A three-helix minibinder against a bacterial glutathione S-transferase

The target was a glutathione S-transferase from Pseudomonadota, a member of the enzyme family known for attaching glutathione to electrophilic compounds.

Target sequence: MLQLCGFSASNYYNKVKLAMLVKDVPFEEKLVWVDQTDAEASPLGKVPYLITPQGPLSESGVIMEYLEDRFPQSPLLPIDPYAAAKVRELVTYLELHLELVVRELYAEAFFGGKVSDNLKARQKRLVERNVAAFAKLTKFSPYLAGDMFTVADCAAIVHFPVISNACKIIYGEDPLADLPVGDYLKCMGELPAVQKVKADRKANNEAMMARARAR

The site combined nonpolar patches with a largely basic rim. Target loops supplied F7, A9, W33 and V34, near a helix end and turn running from E108 to G112. Another target helix presented P161, V162, N165, K168 and I169, and the C-terminal stretch ran from K198 through N205, M208 and M209 to R215.

The starting binder had 72 residues in three helices: RLSDEEFLAYVRRMRELYRLIRDLPTSRRKEYAYIMFNFLLEINDDDSDLTADEADDFFDFLERLILRERRR

Computed backbone of the complex, before any changes:
């Protein structure tokens, strides 16, 4: 039995969860809080990590590749090597050049901290340039890479809302506004796996509030 | 889906609550911050059926929890 470990607020956790639901992979969830990770399984203390019968795996991208190799009957990558590379290219741009860049803002955007004006200015220039580059690679027809739901959609569904929200909070504008992300997310929201991820995140948030109340 | 003005009004509400949790232990601050982070994702989701009154009620309730914890 595979055990996916993380917490419901993590976009990278939900990327893997969404993939496992879409692939119809049997798994258990082990909800661990930010300071409760298994150091042997996750040397950087990050989520997600996967517990397999053969041992742990960390890094969401590594876990996604493992799931593709382990469960080839429900693929999230096209068979053609070039087409598969274009999907991986989209994920790399989205995560390395958009999400990771915007993540430098999260301390102030979401968590009550402060980010210097110099860093905000630098990240704004990077986000603008990198969204323009990312846009050239996207299809939105109807999926990010074309007519097949792929690992790129798993990433886009979980990352786009966080990127947009952080930038609206910090800069007063959504850098994704000129892409058809709104219509895309509405369409993807009709998928049962997406609905499950959203419902579980809401239920977990309600449970956290109930525990806070009971304390 | 909220307008940008409506969304940013809730962000201002969230920032007020951050000032209230500043002196709580780190684990408590993280918990409240993630509760608010998740709620902002929900209220700005086109598929959300939350009303403005329900969003106001959420932040009012959370504020009461925080104020109670501060008094302990």

Its first helix lay against target I169 and the F110 turn, its second crossed the middle of the site, and its third covered target M209 to R213. All structures and binding effects described here were computed, and none was measured. Each step applied edits to the parent, meaning the best design so far.

Step 1 was Y34->F/R72->Q, after which the interface was predicted to be about as stable as before. On the binder's second helix, phenylalanine packed against target F7, A9, W33, V34 and F111 just as tyrosine had, suggesting that the hydroxyl added little. At the binder's tail, glutamine lost the arginine's hydrogen bond to the backbone of target R215. The parent stayed.

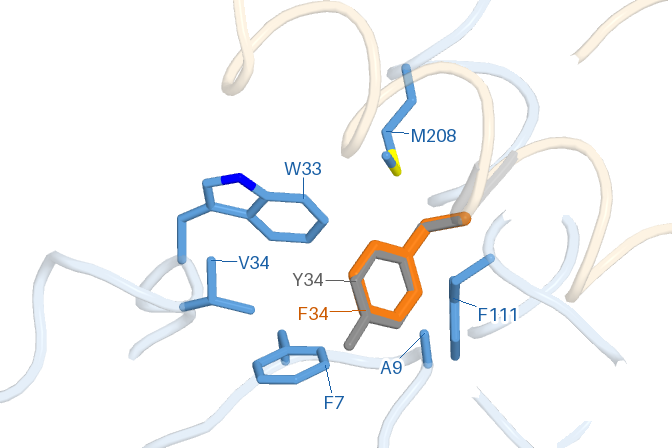
Y34->F among target F7, A9, W33, V34 and F111, with the old side chain gray, the new one orange and target residues blue. Only one of the repeated predictions is pictured each time, with dashes for its possible hydrogen bonds; the text goes by what most predictions agree on, which may be fewer bonds.

Step 2 was I35->M/R72->H, and the binder was expected to hold the target as tightly as the parent did. Methionine, in the second helix, kept the backbone hydrogen bond to target N205 and the packing on M208 and M209, and also leaned on N205. Either nonpolar side chain seemed to suit this methionine patch. Binder H72 made no lasting contact, and neither edit was kept.

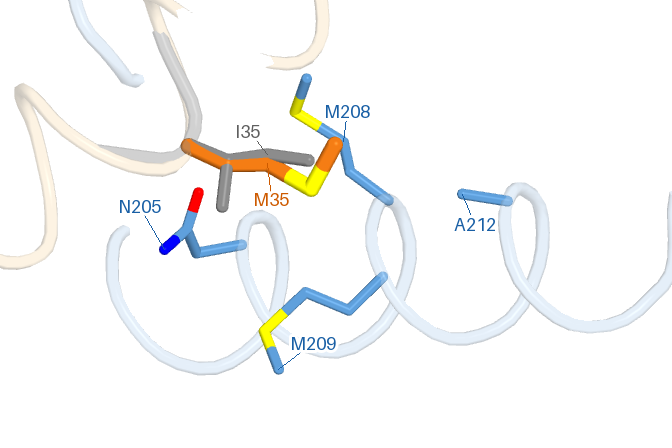
I35->M beside target N205, M208, M209 and A212.

Step 3, R1->K/F7->Y, had no expected effect on affinity. Binder R1 had sat near the like charge of target K168, whereas lysine stayed clear of the target. In the binder's first helix, tyrosine still packed on target K168 and I169 and turned the packing on N165 into a hydrogen bond. These apparently favorable changes brought no net gain, so the parent was retained.

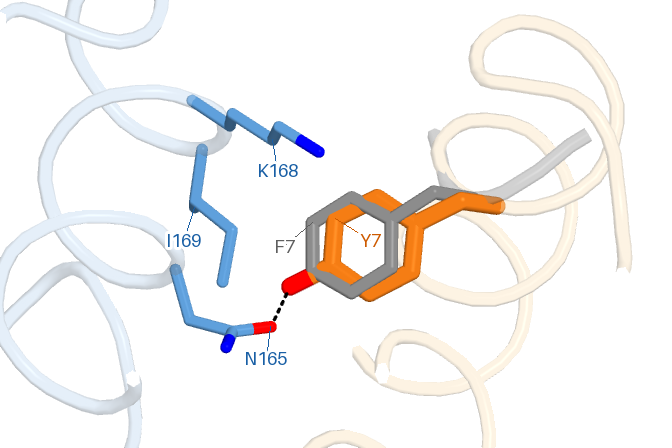
F7->Y against target N165, K168 and I169.

In step 4, R28->I/L65->A left the modelled interface about as stable as it had been. Isoleucine, in the second helix, packed on target R215 without the arginine's like charge, and binder E69 formed a salt bridge with R215. In the third helix, alanine gave up the leucine's packing on target A212 and R213. Gain and loss may have cancelled, or both may have been minor. The edits were dropped.

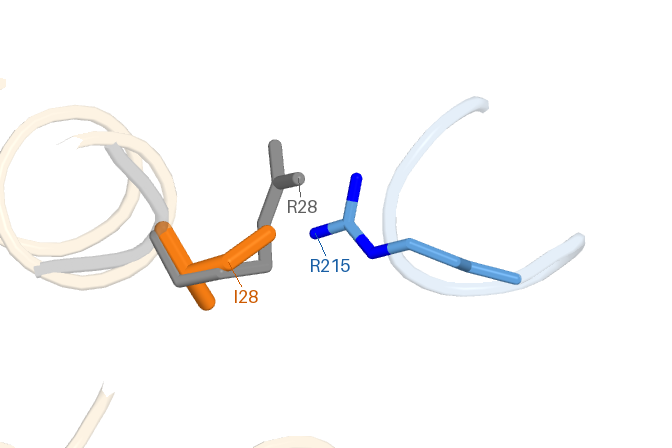
R28->I next to target R215.

Following M14->I/A33->F in step 5, predicted binding matched the parent's. Binder M14, in the first helix, had only grazed target A109, and isoleucine made no stable contact. Phenylalanine extended the second helix's packing from target F111 to G112, but binder Y18 lost its packing on F111 and binder D4 its salt bridge with target K168. The added bulk seemed to buy nothing overall and was not kept.

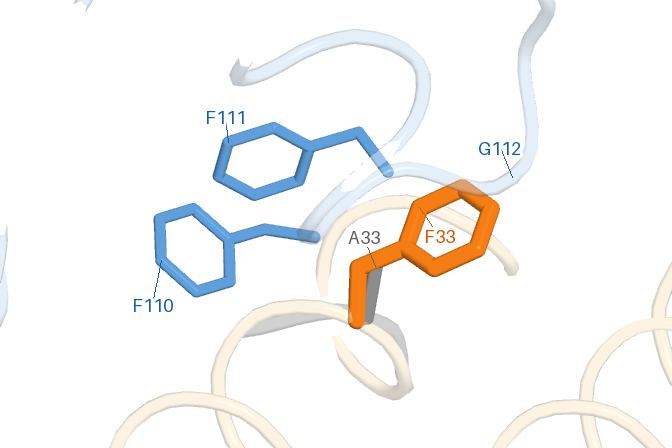
A33->F beside target F110, F111 and G112.

Step 6 introduced F37->W/F39->M, and the predicted effect on affinity was detrimental. Binder F37, in the middle of the second helix, had packed on target A9, F110 and V162. Tryptophan hydrogen-bonded to the A9 backbone and reached Y106 and F111 as well, while binder L41 lost target V162. Position 39 only brushed target N205 with either residue. The larger ring may have disturbed its neighbors' fit, though the pair was never separated. Both edits were discarded.

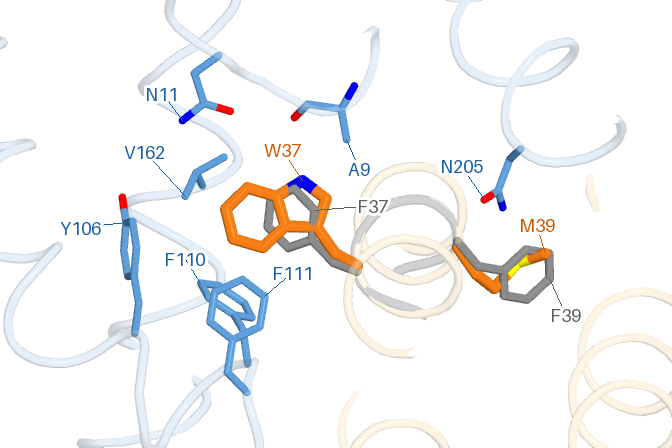
F37->W/F39->M with target A9, Y106, F110, F111, V162 and N205.

Step 7 was F7->D/N38->W, and the interface was predicted to be far less stable. Aspartate lost all the packing that binder F7 had made on target N165, K168 and I169, and the salt bridge from binder D4 to K168 also went. In the second helix, tryptophan lay on target R201, K202 and N205, but lacked the asparagine's hydrogen bond to N205 and its packing on A9. Uncovering a nonpolar patch and crowding a polar one were both plausible causes. The parent stood.

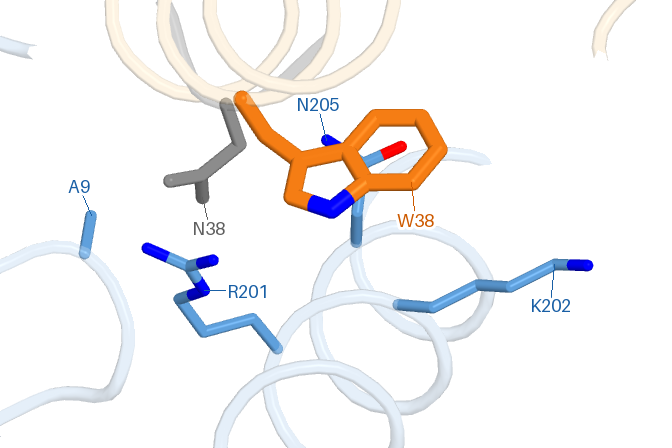
N38->W among target A9, R201, K202 and N205.

After R28->E/A33->S in step 8, the binder was expected to bind about as tightly as the parent. Glutamate removed the like charge near target R215 but scarcely touched it, and the new salt bridge came from binder E69 instead. Serine packed on target F111 as alanine had. Relieving the apparent repulsion again gave no net benefit, and the parent was unchanged.

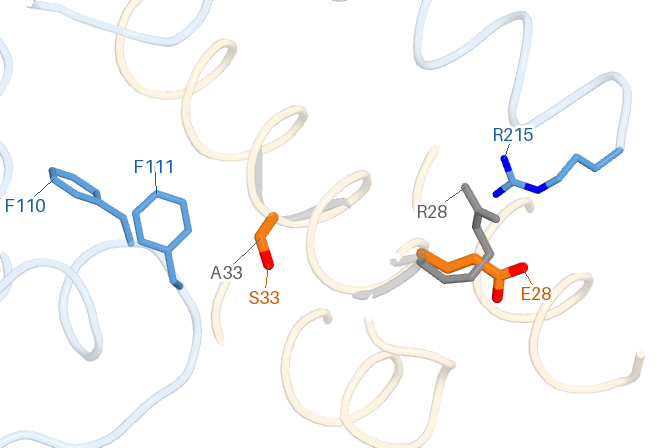
A33->S and R28->E with target F110, F111 and R215.

For step 9, R28->Y/F37->K, no effect on affinity was expected. Tyrosine packed on target R215. Lysine kept the packing on target F110 and hydrogen-bonded to the A9 backbone, but lost V162. Its long aliphatic stem may have partly replaced the ring, and new packing by binder Y32, I35 and L41 may have compensated. Neither edit went forward.

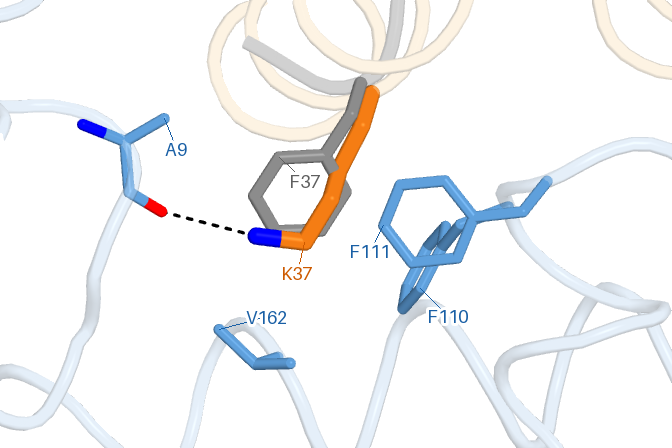
F37->K among target A9, F110, F111 and V162.

Step 10 was Y18->Q/E69->D, which gave an interface predicted to be more stable. In the first helix, tyrosine had packed on target F110, F111 and G112 and hydrogen-bonded to the backbone of F110 and F111. Glutamine kept only the F110 hydrogen bond and the G112 packing, while binder R15 added a hydrogen bond to the backbone of target A109. In the third helix, position 69 went from no stable contact to grazing target R215. A slimmer polar residue may have let the first helix settle against the exposed backbone, though neither edit was tested alone. This design became the parent.

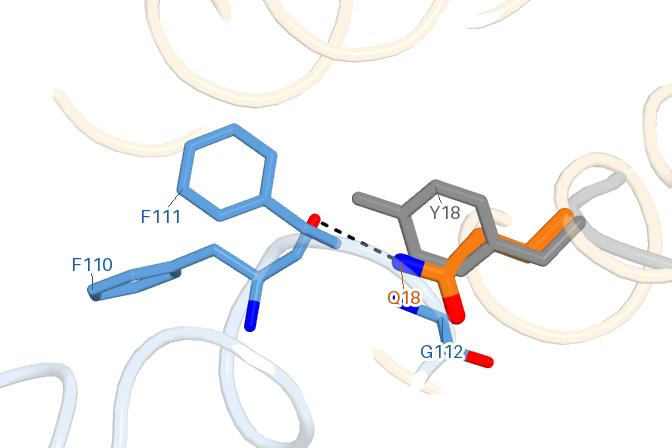
Y18->Q at target F110, F111 and G112.

Following M14->L/R15->I in step 11, the binder was predicted to bind less tightly. Binder R15 had hydrogen-bonded to the backbone of target E108 and A109, at a helix end where free carbonyls typically welcome a donor. Isoleucine cannot donate from its side chain and made no lasting contact. Leucine lost only the methionine's glancing touch on target A109 and F110, which made position 15 the likelier cause. The edits were set aside.

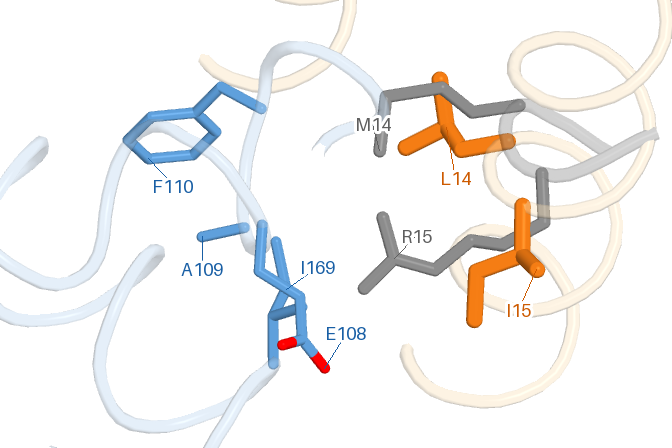
R15->I/M14->L near target E108, A109, F110 and I169.

Step 12 brought A33->S/D47->N, with a beneficial predicted effect on affinity. Serine again preserved the packing on target F111. In the loop after the second helix, binder D47 had formed a salt bridge with target K198. Asparagine instead hydrogen-bonded to target E190 and the K186 backbone and packed on K186 and G189. An amide can donate hydrogen bonds where a carboxylate cannot, and binder D45 still paired with K198. That made D47->N the more plausible source of the gain, although it was never isolated. Both edits were carried into the new parent.

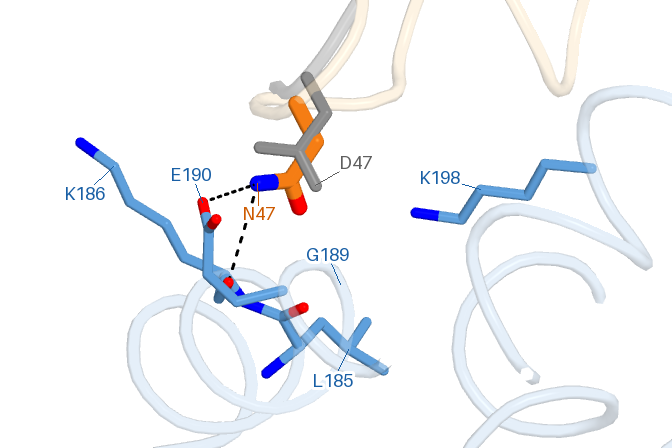
D47->N with target L185, K186, G189, E190 and K198.

In step 13, Y32->I/F37->L made the modelled interface less stable. Binder Y32, in the second helix, had only skimmed target A212, and isoleucine lost even that. Binder F37 now touched target A9, F110, F111 and V162, of which leucine kept only F110. Lost packing may have mattered, but the tolerated lysine had shed much of it too, so packing alone did not explain this position. The parent was kept.

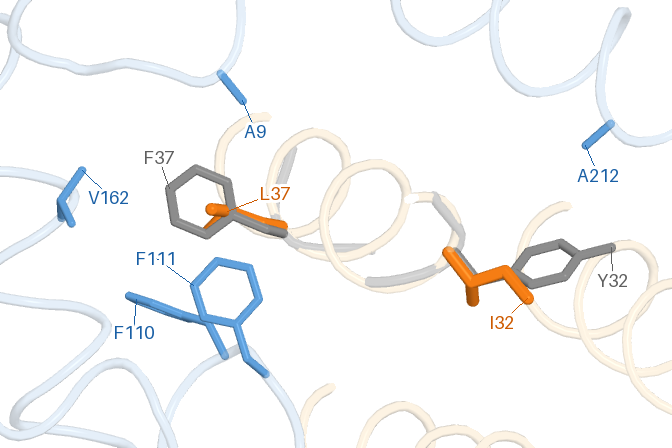
F37->L/Y32->I with target A9, F110, F111, V162 and A212.

Step 14 was R15->H/N44->K, and binding was expected to be as tight as the parent's. Histidine kept the hydrogen bond to the backbone of target A109, though not E108. At the end of the second helix, lysine lost the asparagine's hydrogen bond to target N165 and approached the like charge of K168. New contacts from binder Q18 to target F111 and G112 may have offset this. Neither edit was adopted.

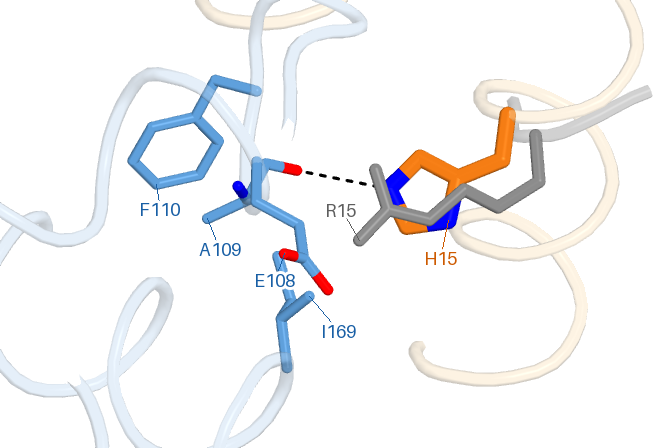
R15->H near target E108, A109, F110 and I169.

Step 15, L65->A/R72->Q, was predicted to leave affinity essentially unchanged. Alanine again gave up the packing on target A212 and R213, and binder R68 lost its hydrogen bond to the A212 backbone. Binder R72 had no stable contact in this parent, and glutamine merely brushed target R215. This end of the binder appeared to bear little load, and the parent stayed.

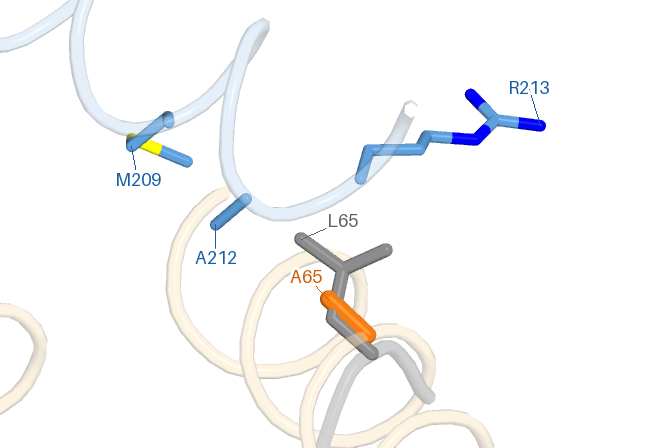
L65->A opposite target M209, A212 and R213.

Step 16 was R15->H/L62->V, leaving the computed interface about as stable as before. This time histidine hydrogen-bonded to the backbone of both target E108 and A109. Set beside the isoleucine result, this suggested that position 15 needed a donor more than it needed arginine itself. In the third helix, valine grazed target M209, where leucine had made no stable contact. The edits were not kept.

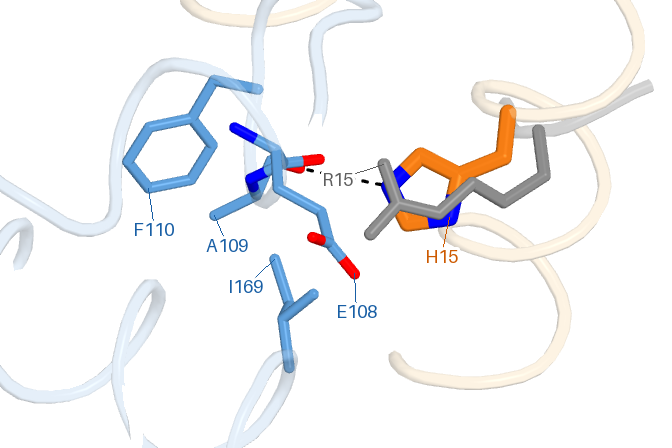
R15->H with target E108, A109, F110 and I169.

After Y34->F/R68->K in step 17, the binder was expected to grip the target as well as the parent did. Phenylalanine again reproduced the tyrosine's packing. Near the end of the third helix, lysine kept the hydrogen bond to the backbone of target R213 but not A212, so a simpler donor seemed sufficient. The parent remained.

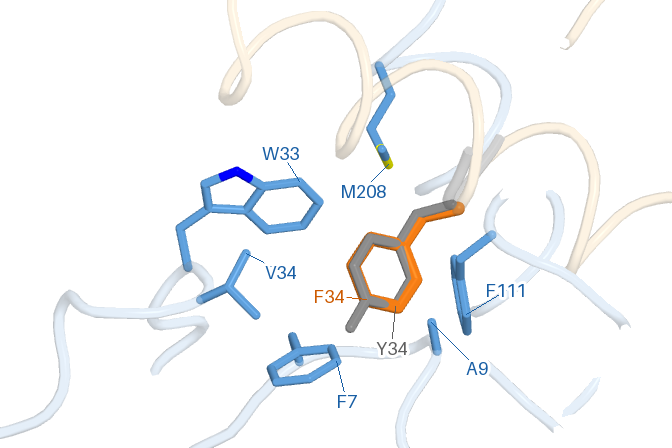
Y34->F among target F7, A9, W33, V34, F111 and M208.

Step 18 was Y34->F/R64->E, with no effect on affinity expected. The ring at binder position 34 held the same target partners. Position 64, in the third helix, made no lasting contact with either charge, which probably explains why the reversal was tolerated. Neither edit was taken up.

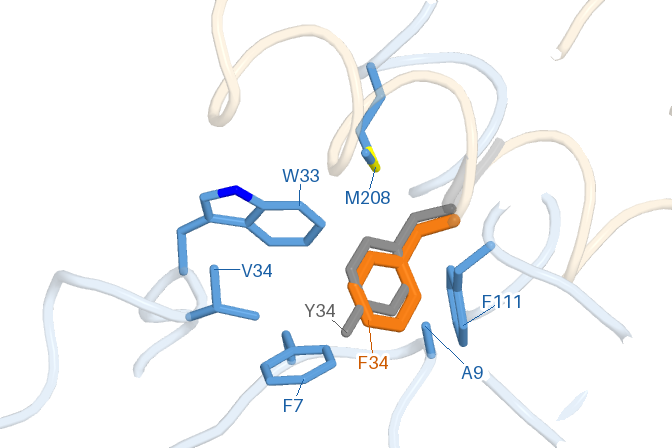
Y34->F beside target F7, A9, W33, V34, F111 and M208.

The best design was the one from step 12, carrying Y18->Q/A33->S/D47->N/E69->D. It was predicted to bind better than the starting design, and its interface was modelled with confidence.

Final sequence: RLSDEEFLAYVRRMRELQRLIRDLPTSRRKEYSYIMFNFLLEINDDNSDLTADEADDFFDFLERLILRDRRR

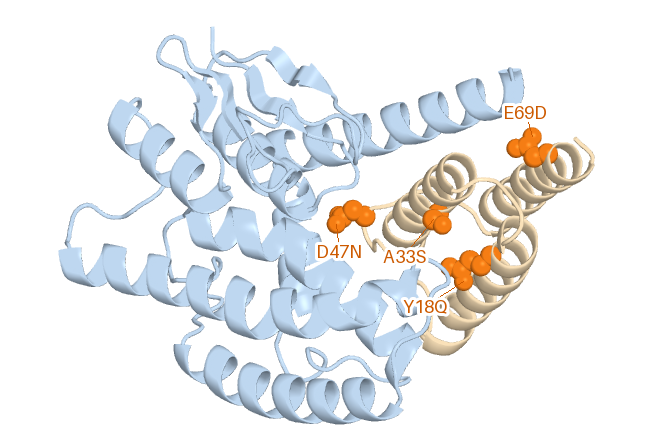
The final complex, with the target pale blue, the binder pale orange and the side chains that differ from the start as orange spheres.

For this target, the predictions favor a second helix with an aromatic ring at binder position 34, tyrosine or phenylalanine, against target F7, A9, W33, V34 and F111. They favor a nonpolar residue at 35 on target M208 and M209, phenylalanine at 37 by F110 and V162, and asparagine at 38 on N205. The binder's first helix does best with an aromatic residue at 7 over target I169, a donor at 15 for the E108 and A109 backbone, and possibly glutamine at 18. On the rim, the best design pairs binder D4, E31, E42 and D45 with target K168, R215, K202 and K198, respectively, although none of these acids was edited. At binder position 47, an amide facing target K186 and E190 appears preferable to another acid.

Binder positions 28, 33, 65 and 72 tolerated change. Since edits always came in pairs, the warnings apply to combinations. The predictions disfavor aspartate at binder position 7 with tryptophan at 38 most strongly. They also disfavor the pairs that removed the donor at 15 or put tryptophan or leucine at 37, although lysine there was tolerated.